How can antibody loops grip a surface where greasy helical side chains lie beside polar and charged groups? That was the problem posed by this site on poly(A) polymerase from Eubacteriales: burying carbon is favorable, but a buried polar group needs a partner to replace its water.

Target sequence: MTLTSHTDFAAFLEAVQQCRGEVLFCTREGDKLNLKSTLSKYLFAALAGNEELLRKGKIVCQFPQDEEKLTHILSASM

Starting antibody Fv: VH: QITLKESGPTLVKPTQTLTLTCSFSGFSLTTPGLAVGWIRQPPGKALEWLALIDADDVKTHTTSLKTRLTISKDTSKNQVVLTMTNMDPVDTATYYCARFDIDLEPLSAYFSIWGQGTTVTVSS VL: ELVLTQPPSVSAAPGQKVTISCSGSSSNIGSTPVSWYQQLPGTAPKLLIYDNSKRASGIPDRFSGSKSGTSATLGITGLQTGDEADYYCGTLDVSTLDPVFGGGTELTVL

Folding the sequences together gives this model.
Amino acid sequence: MTLTSHTDFAAFLEAVQQCRGEVLFCTREGDKLNLKSTLSKYLFAALAGNEELLRKGKIVCQFPQDEEKLTHILSASM
Amino acid sequence: QITLKESGPTLVKPTQTLTLTCSFSGFSLTTPGLAVGWIRQPPGKALEWLALIDADDVKTHTTSLKTRLTISKDTSKNQVVLTMTNMDPVDTATYYCARFDIDLEPLSAYFSIWGQGTTVTVSS
Amino acid sequence: ELVLTQPPSVSAAPGQKVTISCSGSSSNIGSTPVSWYQQLPGTAPKLLIYDNSKRASGIPDRFSGSKSGTSATLGITGLQTGDEADYYCGTLDVSTLDPVFGGGTELTVL
């Protein structure tokens, strides 16, 4: 799934923390940021205002239930 | 007291692999919001960040050297290891490890405590 | 590098004030907090300022930091000969996800 600059990032990151499995932000350069880590949350929050960079990466969940939860949060923030 | 110290070879030949170890005390790399990074400085030149590894084993590497760098940690030994392949004379520098502190409220990140550095010369 | 630009050198007399600029872009200084590092001759860098304007522990209040738009400034008042050092700004570049440093500024106290 892909994020936009309209995403409520605080709500999104809180939802990520409540996920059962890993939630990764994957870039085309091969970076994989575990969004449960403090470093990754910082990096993610810092790029939140840049829609082009957000669209170049994607969110990958270990478990489908977590993906459904995060998709719901993204839909509600639109 | 928080300290970090770099160790490894001071002289390597071109094409060899450099392995540097950062040994630290006064904190644990299991604490959320802490990371350890490597920065180098060629003689008379500016600081250049190389890589970071955080408490959750998230790793980042400078884009220009990403294929040459590997960073890992051993939390039980309070050590972080940097490996850099295919060394060249332009890689001659002082190599520092430093603690990187991450705050989320407000957002802030910075190199809080630095090691003394170790000078590595790449020469044939 | 080209990412963060600092003047190569600045100078002022003892007791005077100096400012050191750090120019970046919307992908770095415009997006993330700035830190400043002092490197005395022959020593490792030391944190001076973090979060744009907060002093590290033990740093006297004659050191100050600020940020406006895509530029940051380190201010030093009451200059002392012991302040002769190289000064580096640092931040994160969100386009690369890399920490970046400025090219450094050599401060001379005449």
């Amino acid at each position: 799934m892909t994020l936009t600059s309209h995403t409520d990032f605080a709500a999104f990151l809180e939802a990520v923390q409540q996920c059962r499995g890993e939630v990764l932000f994957c870039t085309r350069e091969g970076d994989k940021l575990n969004l449960k880590s403090t470093l990754s949350k910082y990096l993610f929050a810092a790029l939140a205002g840049n829609e082009e960079l957000l669209r170049k990466g994607k969110i990958v969940c270990q478990f489908p239930q977590d993906e459904e939860k995060l998709t719901h949060i993204l839909s509600a923030s639109m | 007291q928080i300290t970090l110290k770099e160790s490894g070879p001071t002289l390597v030949k071109p094409t060899q692999t450099l392995t540097l170890t950062c040994s630290f005390s006064g904190f644990s790399l299991t604490t959320p919001g802490l990371a350890v990074g490597w920065i180098r400085q060629p003689p008379g030149k500016a600081l250049e960040w190389l890589a970071l590894i955080d408490a959750d084993d998230v790793k980042t590497h400078t884009t220009s050297l990403k294929t040459r760098l590997t960073i890992s940690k051993d939390t039980s030994k309070n050590q972080v290891v940097l490996t850099m392949t295919n060394m060249d004379p332009v890689d001659t520098a002082t190599y520092y490890c430093a603690r990187f502190d991450i705050d989320l409220e407000p957002l802030s990140a910075y190199f809080s405590i630095w090691g003394q550095g170790t000078t590595v010369t790449v020469s044939s | 590098e080209l990412v963060l630009t600092q003047p190569p050198s600045v100078s002022a007399a003892p007791g005077q004030k100096v400012t050191i600029s750090c120019s970046g872009s919307s992908s770095n200084i415009g997006s993330t907090p700035v830190s400043w590092y002092q490197q005395l001759p022959g020593t490792a860098p030391k944190l001076l300022i973090y979060d744009n304007s907060k002093r590290a522990s033990g740093i006297p209040d004659r050191f100050s930091g600020s940020k406006s738009g895509t530029s940051a400034t380190l201010g030093i008042t009451g200059l002392q000969t012991g302040d002769e050092a190289d000064y580096y700004c640092g931040t994160l570049d969100v386009s690369t996800l890399d920490p970046v440093f400025g090219g450094g500024t050599e401060l001379t106290v005449l």

Every statement about binding came from a computed assessment of a predicted structure, not from measurement. Residues were numbered sequentially along each chain, without an antibody scheme. Each mutant was made from, and compared with, the working design, meaning the best so far.

## Mutant 1

Heavy-chain V58M came with light-chain L97F. Val58 had rested against target Ser37, while Leu97 had grazed target Thr27, Leu33, Leu43 and Leu47. The pair strengthened the predicted interaction and entered the working design. Met58 additionally reached target Leu33, Asn34 and Leu39, and Phe97 lay against target Phe25, Thr27, Asp31, Leu33 and Leu43. Either larger side chain may have filled spare room.

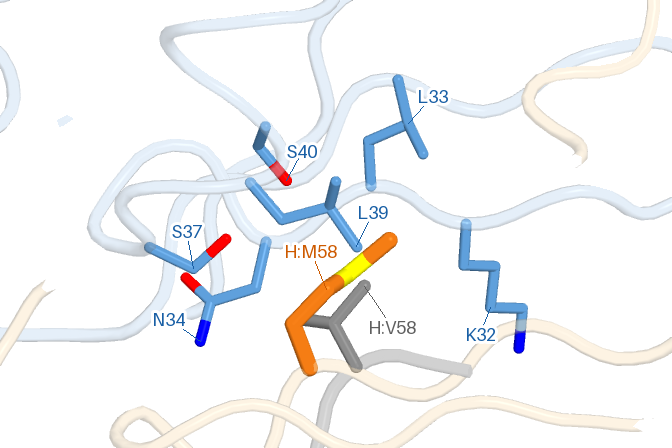
Heavy-chain V58M near target Leu33, Asn34, Ser37 and Leu39, with the old side chain gray, the new orange and the target blue. The close-ups each come from a single predicted structure, whose polar contacts are dashed; only those that persist from model to model count as bonds in the text.

## Mutant 2

Light-chain T32E/F97H replaced a threonine lying against target Tyr42 and the ring spanning target Phe25, Asp31, Leu33 and their neighbors. This mutant was expected to fall short of the working design. Glu32 hydrogen-bonded to Tyr42, but His97 touched only target Leu33, Leu43 and Leu47. The new bond apparently could not offset placing a polar ring among leucines.

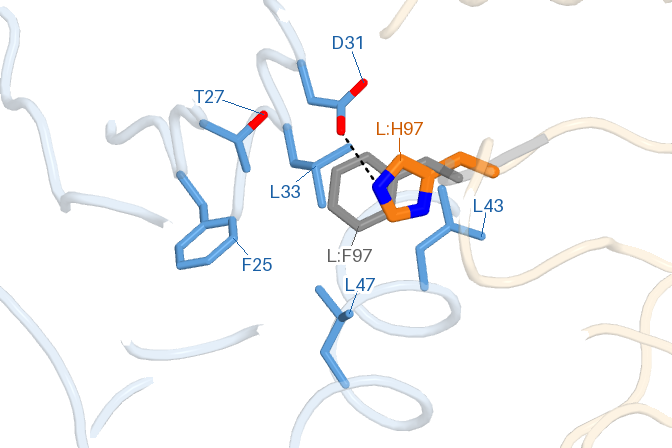
Light-chain F97H near target Phe25, Leu33, Leu43 and Leu47.

## Mutant 3

Heavy-chain D56F/I102Q removed an aspartate hydrogen-bonded to the backbone of target Thr38 and an isoleucine nestled against target Thr38, Leu39 and Tyr42. Predicted binding was far worse. No reliable complex emerged, so the lost bond and the lost nonpolar packing both remained suspects.

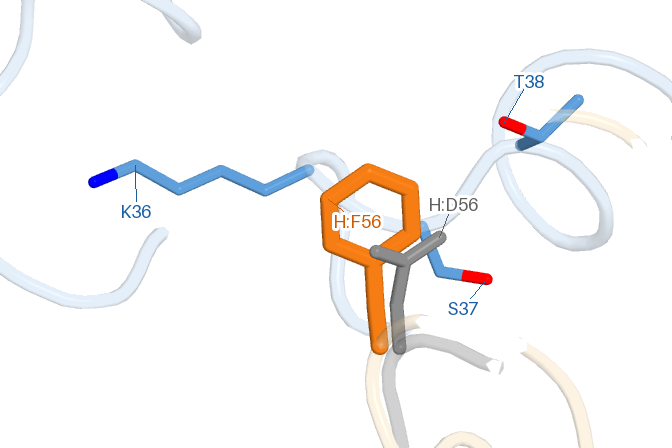
Heavy-chain D56F near target Lys36, Ser37 and Thr38.

## Mutant 4

Light-chain V94W/F97I enlarged the valine touching target Ala46 and Leu47 and shrank the residue covering target Leu33 and Leu43. These changes were predicted to impair binding severely. The antibody could not be placed with confidence; perhaps tryptophan was too bulky beside the helix.

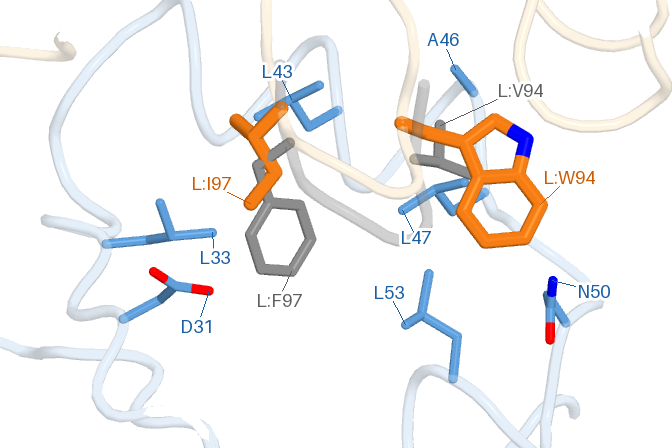
Light-chain V94W/F97I near target Leu33, Leu43, Ala46 and Leu47.

## Mutant 5

Heavy-chain L107N accompanied light-chain S53N. Leu107 had covered target Tyr42, Ala45 and Ala46, whereas Ser53 had no consistent contact. The pair left the modelled interaction about the same and was not kept. Asn107 retained only Tyr42 and Asn53 found no steady partner, suggesting that the alanine contacts were dispensable here.

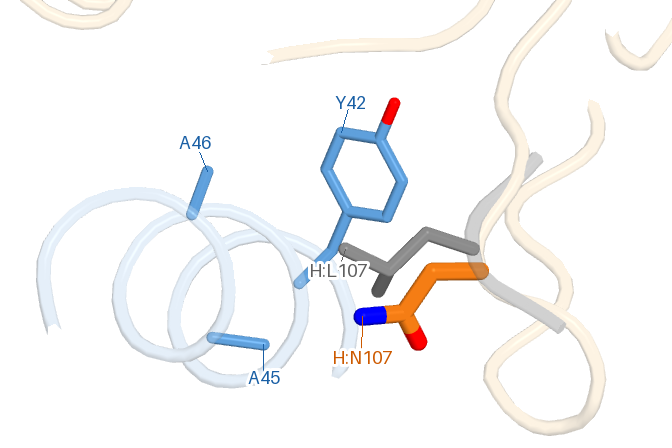
Heavy-chain L107N near target Tyr42, Ala45 and Ala46.

## Mutant 6

Heavy-chain F100Y/S108Y altered residues that had only brushed target Leu39 and Tyr42, respectively. The mutant was expected to surpass the working design, and replaced it. Both tyrosines remained marginal, Tyr100 near Leu39 and Tyr42, and Tyr108 near Tyr42. Contacts did not explain the gain, though the changes might have steadied their loop.

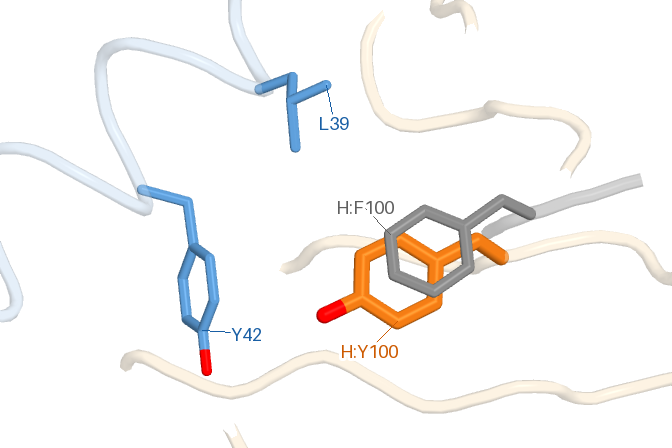
Heavy-chain F100Y near target Leu39 and Tyr42.

## Mutant 7

Heavy-chain G33Y/M58V changed a glycine skimming target Thr38 and the methionine, which now lay against target Leu33 and Ser37. This mutant bound far worse in the prediction. Heavy-chain Tyr33 settled against Thr38, but Val58 reached only Ser37, and heavy-chain Asp56 lost its bond to the Thr38 backbone. Valine was plausibly too short, although the tyrosine could also have disturbed the fit.

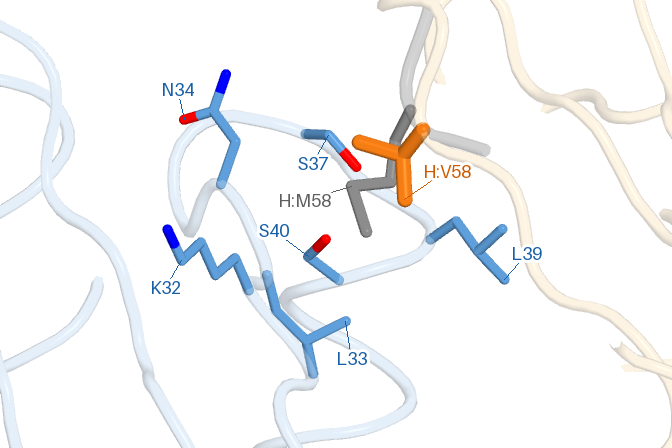
Heavy-chain M58V near target Leu33 and Ser37.

## Mutant 8

In light-chain T32V/F97L, the outgoing threonine had lightly touched target Tyr42 and Ala46, and the phenylalanine had covered target Asp31, Leu33, Leu43 and Leu47. The changes improved computed binding, and both joined the working design. Each new residue kept the same partners, so contacts gave no explanation. Exchanging threonine's hydroxyl for a methyl may have made burial easier.

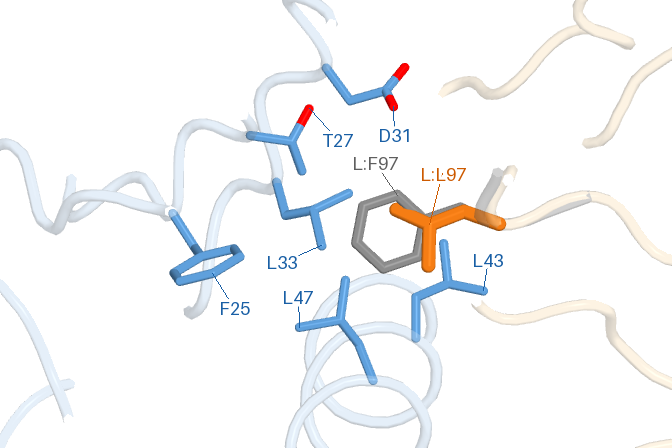
Light-chain F97L near target Asp31, Leu33, Leu43 and Leu47.

## Mutant 9

Heavy-chain L107N/Y108I replaced the leucine on target Tyr42, Ala45 and Ala46 and the tyrosine at the fringe of Tyr42. Together they greatly weakened the predicted interaction. Asn107 hydrogen-bonded to Tyr42 but left the alanines, and Ile108 stayed peripheral. Because L107N had been tolerated in mutant 5, suspicion fell on Y108I, although the backgrounds differed.

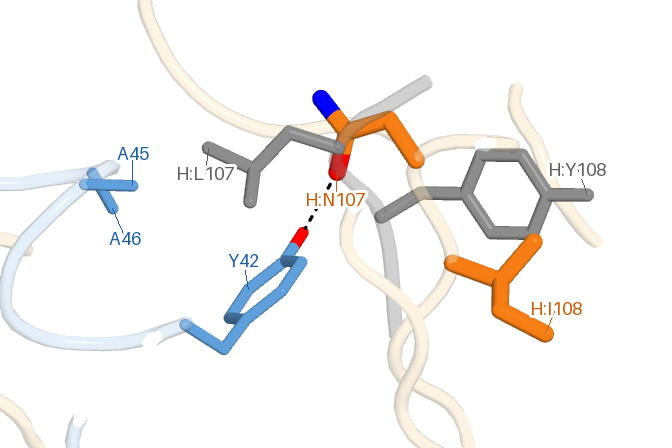
Heavy-chain L107N/Y108I near target Tyr42, Ala45 and Ala46.

## Mutant 10

Heavy-chain L104Q/A109F changed two residues pressed against target Tyr42; Leu104 had also met target Thr38 and Lys41. The mutant was expected to fall far short of the working design. Its binding geometry was uncertain. Glutamine may have weakened nonpolar packing, or phenylalanine may have overfilled alanine's space.

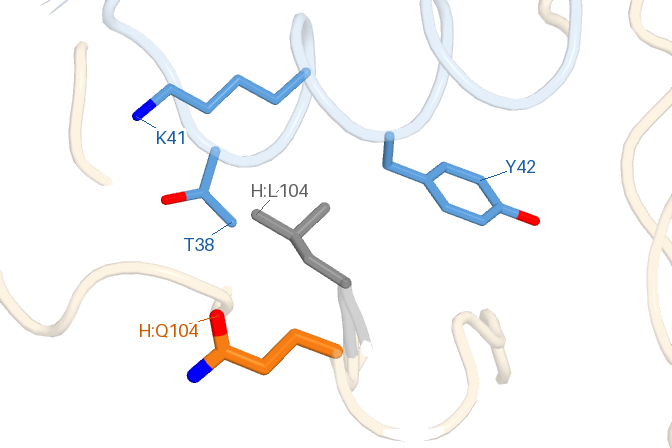
Heavy-chain L104Q, laid onto the earlier design's pose, near target Thr38, Lys41 and Tyr42.

## Mutant 11

Heavy-chain M58A/A109N shortened the methionine on target Leu33 and Ser37 and enlarged the alanine on target Tyr42. Modelled binding was much poorer, with no trustworthy arrangement of the complex. Lost reach at 58 and a crowded polar amide at 109 were both plausible causes.

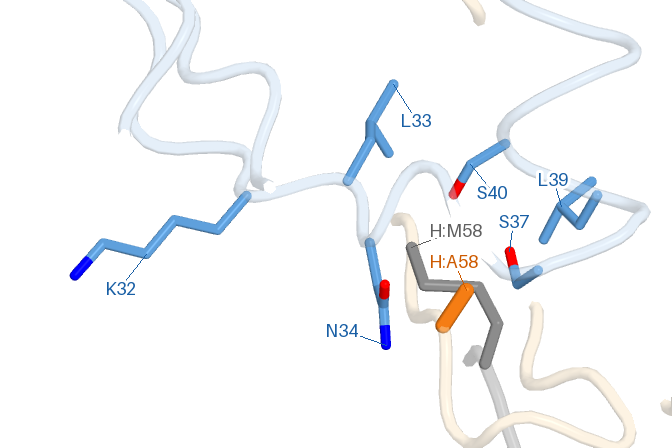
Heavy-chain M58A near target Leu33, Ser37 and Leu39.

## Mutant 12

Heavy-chain Y108H was paired with light-chain V32T. Both old residues had grazed target Tyr42, and Val32 also target Ala46. The pair was predicted to impair binding sharply. The replacements kept those faint contacts, while heavy-chain Leu107 lost Ala46. So small a shift hardly explained the drop; added polarity around Tyr42 may have contributed.

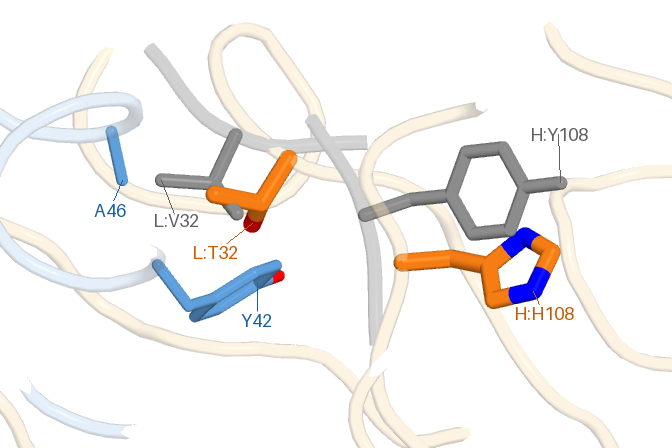
Heavy-chain Y108H and light-chain V32T near target Tyr42 and Ala46.

## Mutant 13

Heavy-chain I102Y/A109Y put rings where isoleucine had met target Thr38, Leu39 and Tyr42, and alanine had met Tyr42. The changes greatly weakened the computed interaction. No dependable structure resulted, but two tyrosines probably needed more room than the helix allowed.

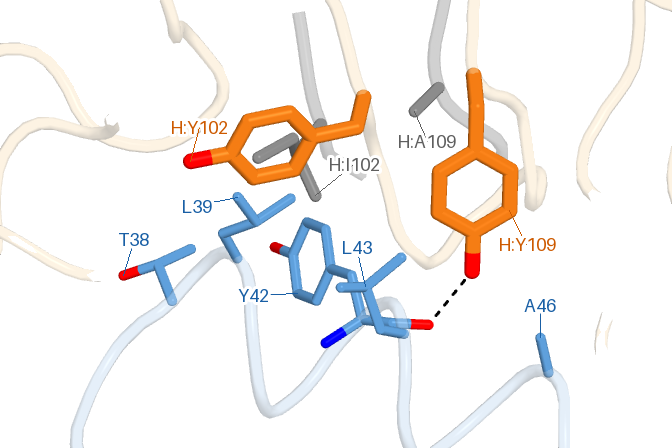
Heavy-chain I102Y/A109Y near target Thr38, Leu39 and Tyr42.

## Mutant 14

Heavy-chain M58W/L107W replaced the methionine against target Leu33 and Ser37 and the leucine against target Tyr42, Ala45 and Ala46. The mutant was expected to trail the working design badly. It could not be positioned reliably, and either rigid indole might have clashed where a flexible chain had fitted.

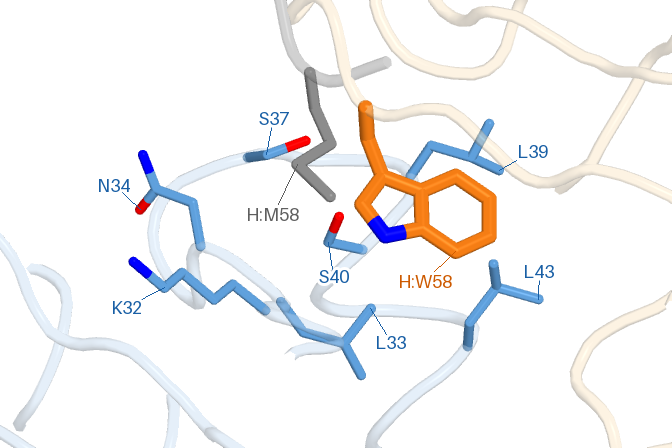
Heavy-chain M58W near target Leu33, Ser37, Leu39 and Leu43.

## Mutant 15

Heavy-chain Y108P came with light-chain L97F. Tyr108 had skimmed target Tyr42, and Leu97 had rested on target Asp31, Leu33, Leu43 and Leu47. Binding was predicted to be far worse, although both positions kept their partners. Since Phe97 had served in earlier working designs, distortion of the heavy-chain loop by proline seemed the likelier cause.

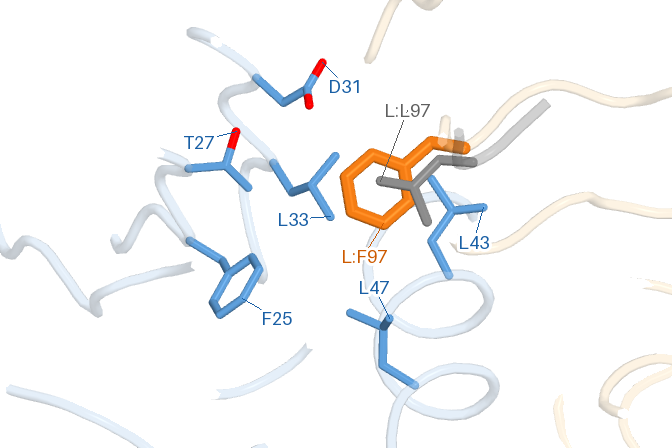
Light-chain L97F near target Asp31, Leu33, Leu43 and Leu47.

## What the predictions favored

The best design was mutant 8, predicted to bind far better than the start. It carried heavy-chain V58M/F100Y/S108Y and light-chain T32V, with light-chain position 97 back at leucine.

Final sequence: VH: QITLKESGPTLVKPTQTLTLTCSFSGFSLTTPGLAVGWIRQPPGKALEWLALIDADDMKTHTTSLKTRLTISKDTSKNQVVLTMTNMDPVDTATYYCARYDIDLEPLYAYFSIWGQGTTVTVSS VL: ELVLTQPPSVSAAPGQKVTISCSGSSSNIGSVPVSWYQQLPGTAPKLLIYDNSKRASGIPDRFSGSKSGTSATLGITGLQTGDEADYYCGTLDVSTLDPVFGGGTELTVL

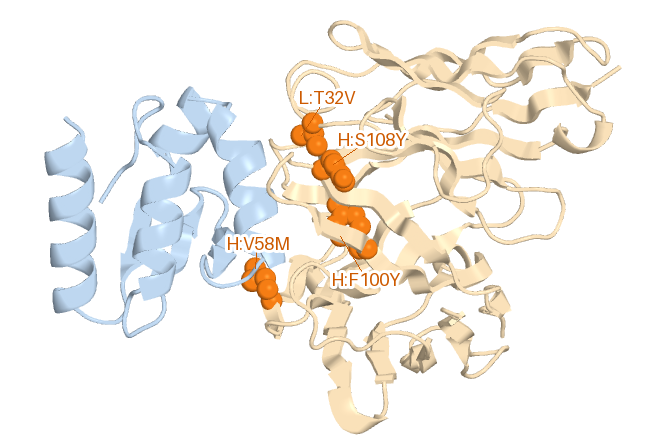
The final complex, with the target pale blue, the binder pale orange and side chains differing from the start as orange spheres.

The predictions favored a close aliphatic cover over the target helix. Heavy-chain Ile102, Leu104, Leu107 and Ala109, with light-chain Leu92, surrounded target Tyr42. Light-chain Val94 and Leu97 extended the cover to target Leu43, Ala46 and Leu47, and the long, flexible heavy-chain Met58 reached target Leu33. Heavy-chain Asp54 and Asp56 supplied hydrogen bonds to target Ser37 and the backbone of Thr38 and Leu39. At the rim, the favored combination was tyrosine at heavy-chain 100 and 108 and valine at light-chain 32.

Because changes always came in pairs, preferences at single positions remained inferences. The predictions argued against large rings at heavy-chain 56, 58, 102, 107 and 109 or light-chain 94, against shortening heavy-chain Met58, and against replacing heavy-chain Tyr108. They also disfavored polar side chains within the nonpolar cover, where only heavy-chain 107 showed any tolerance.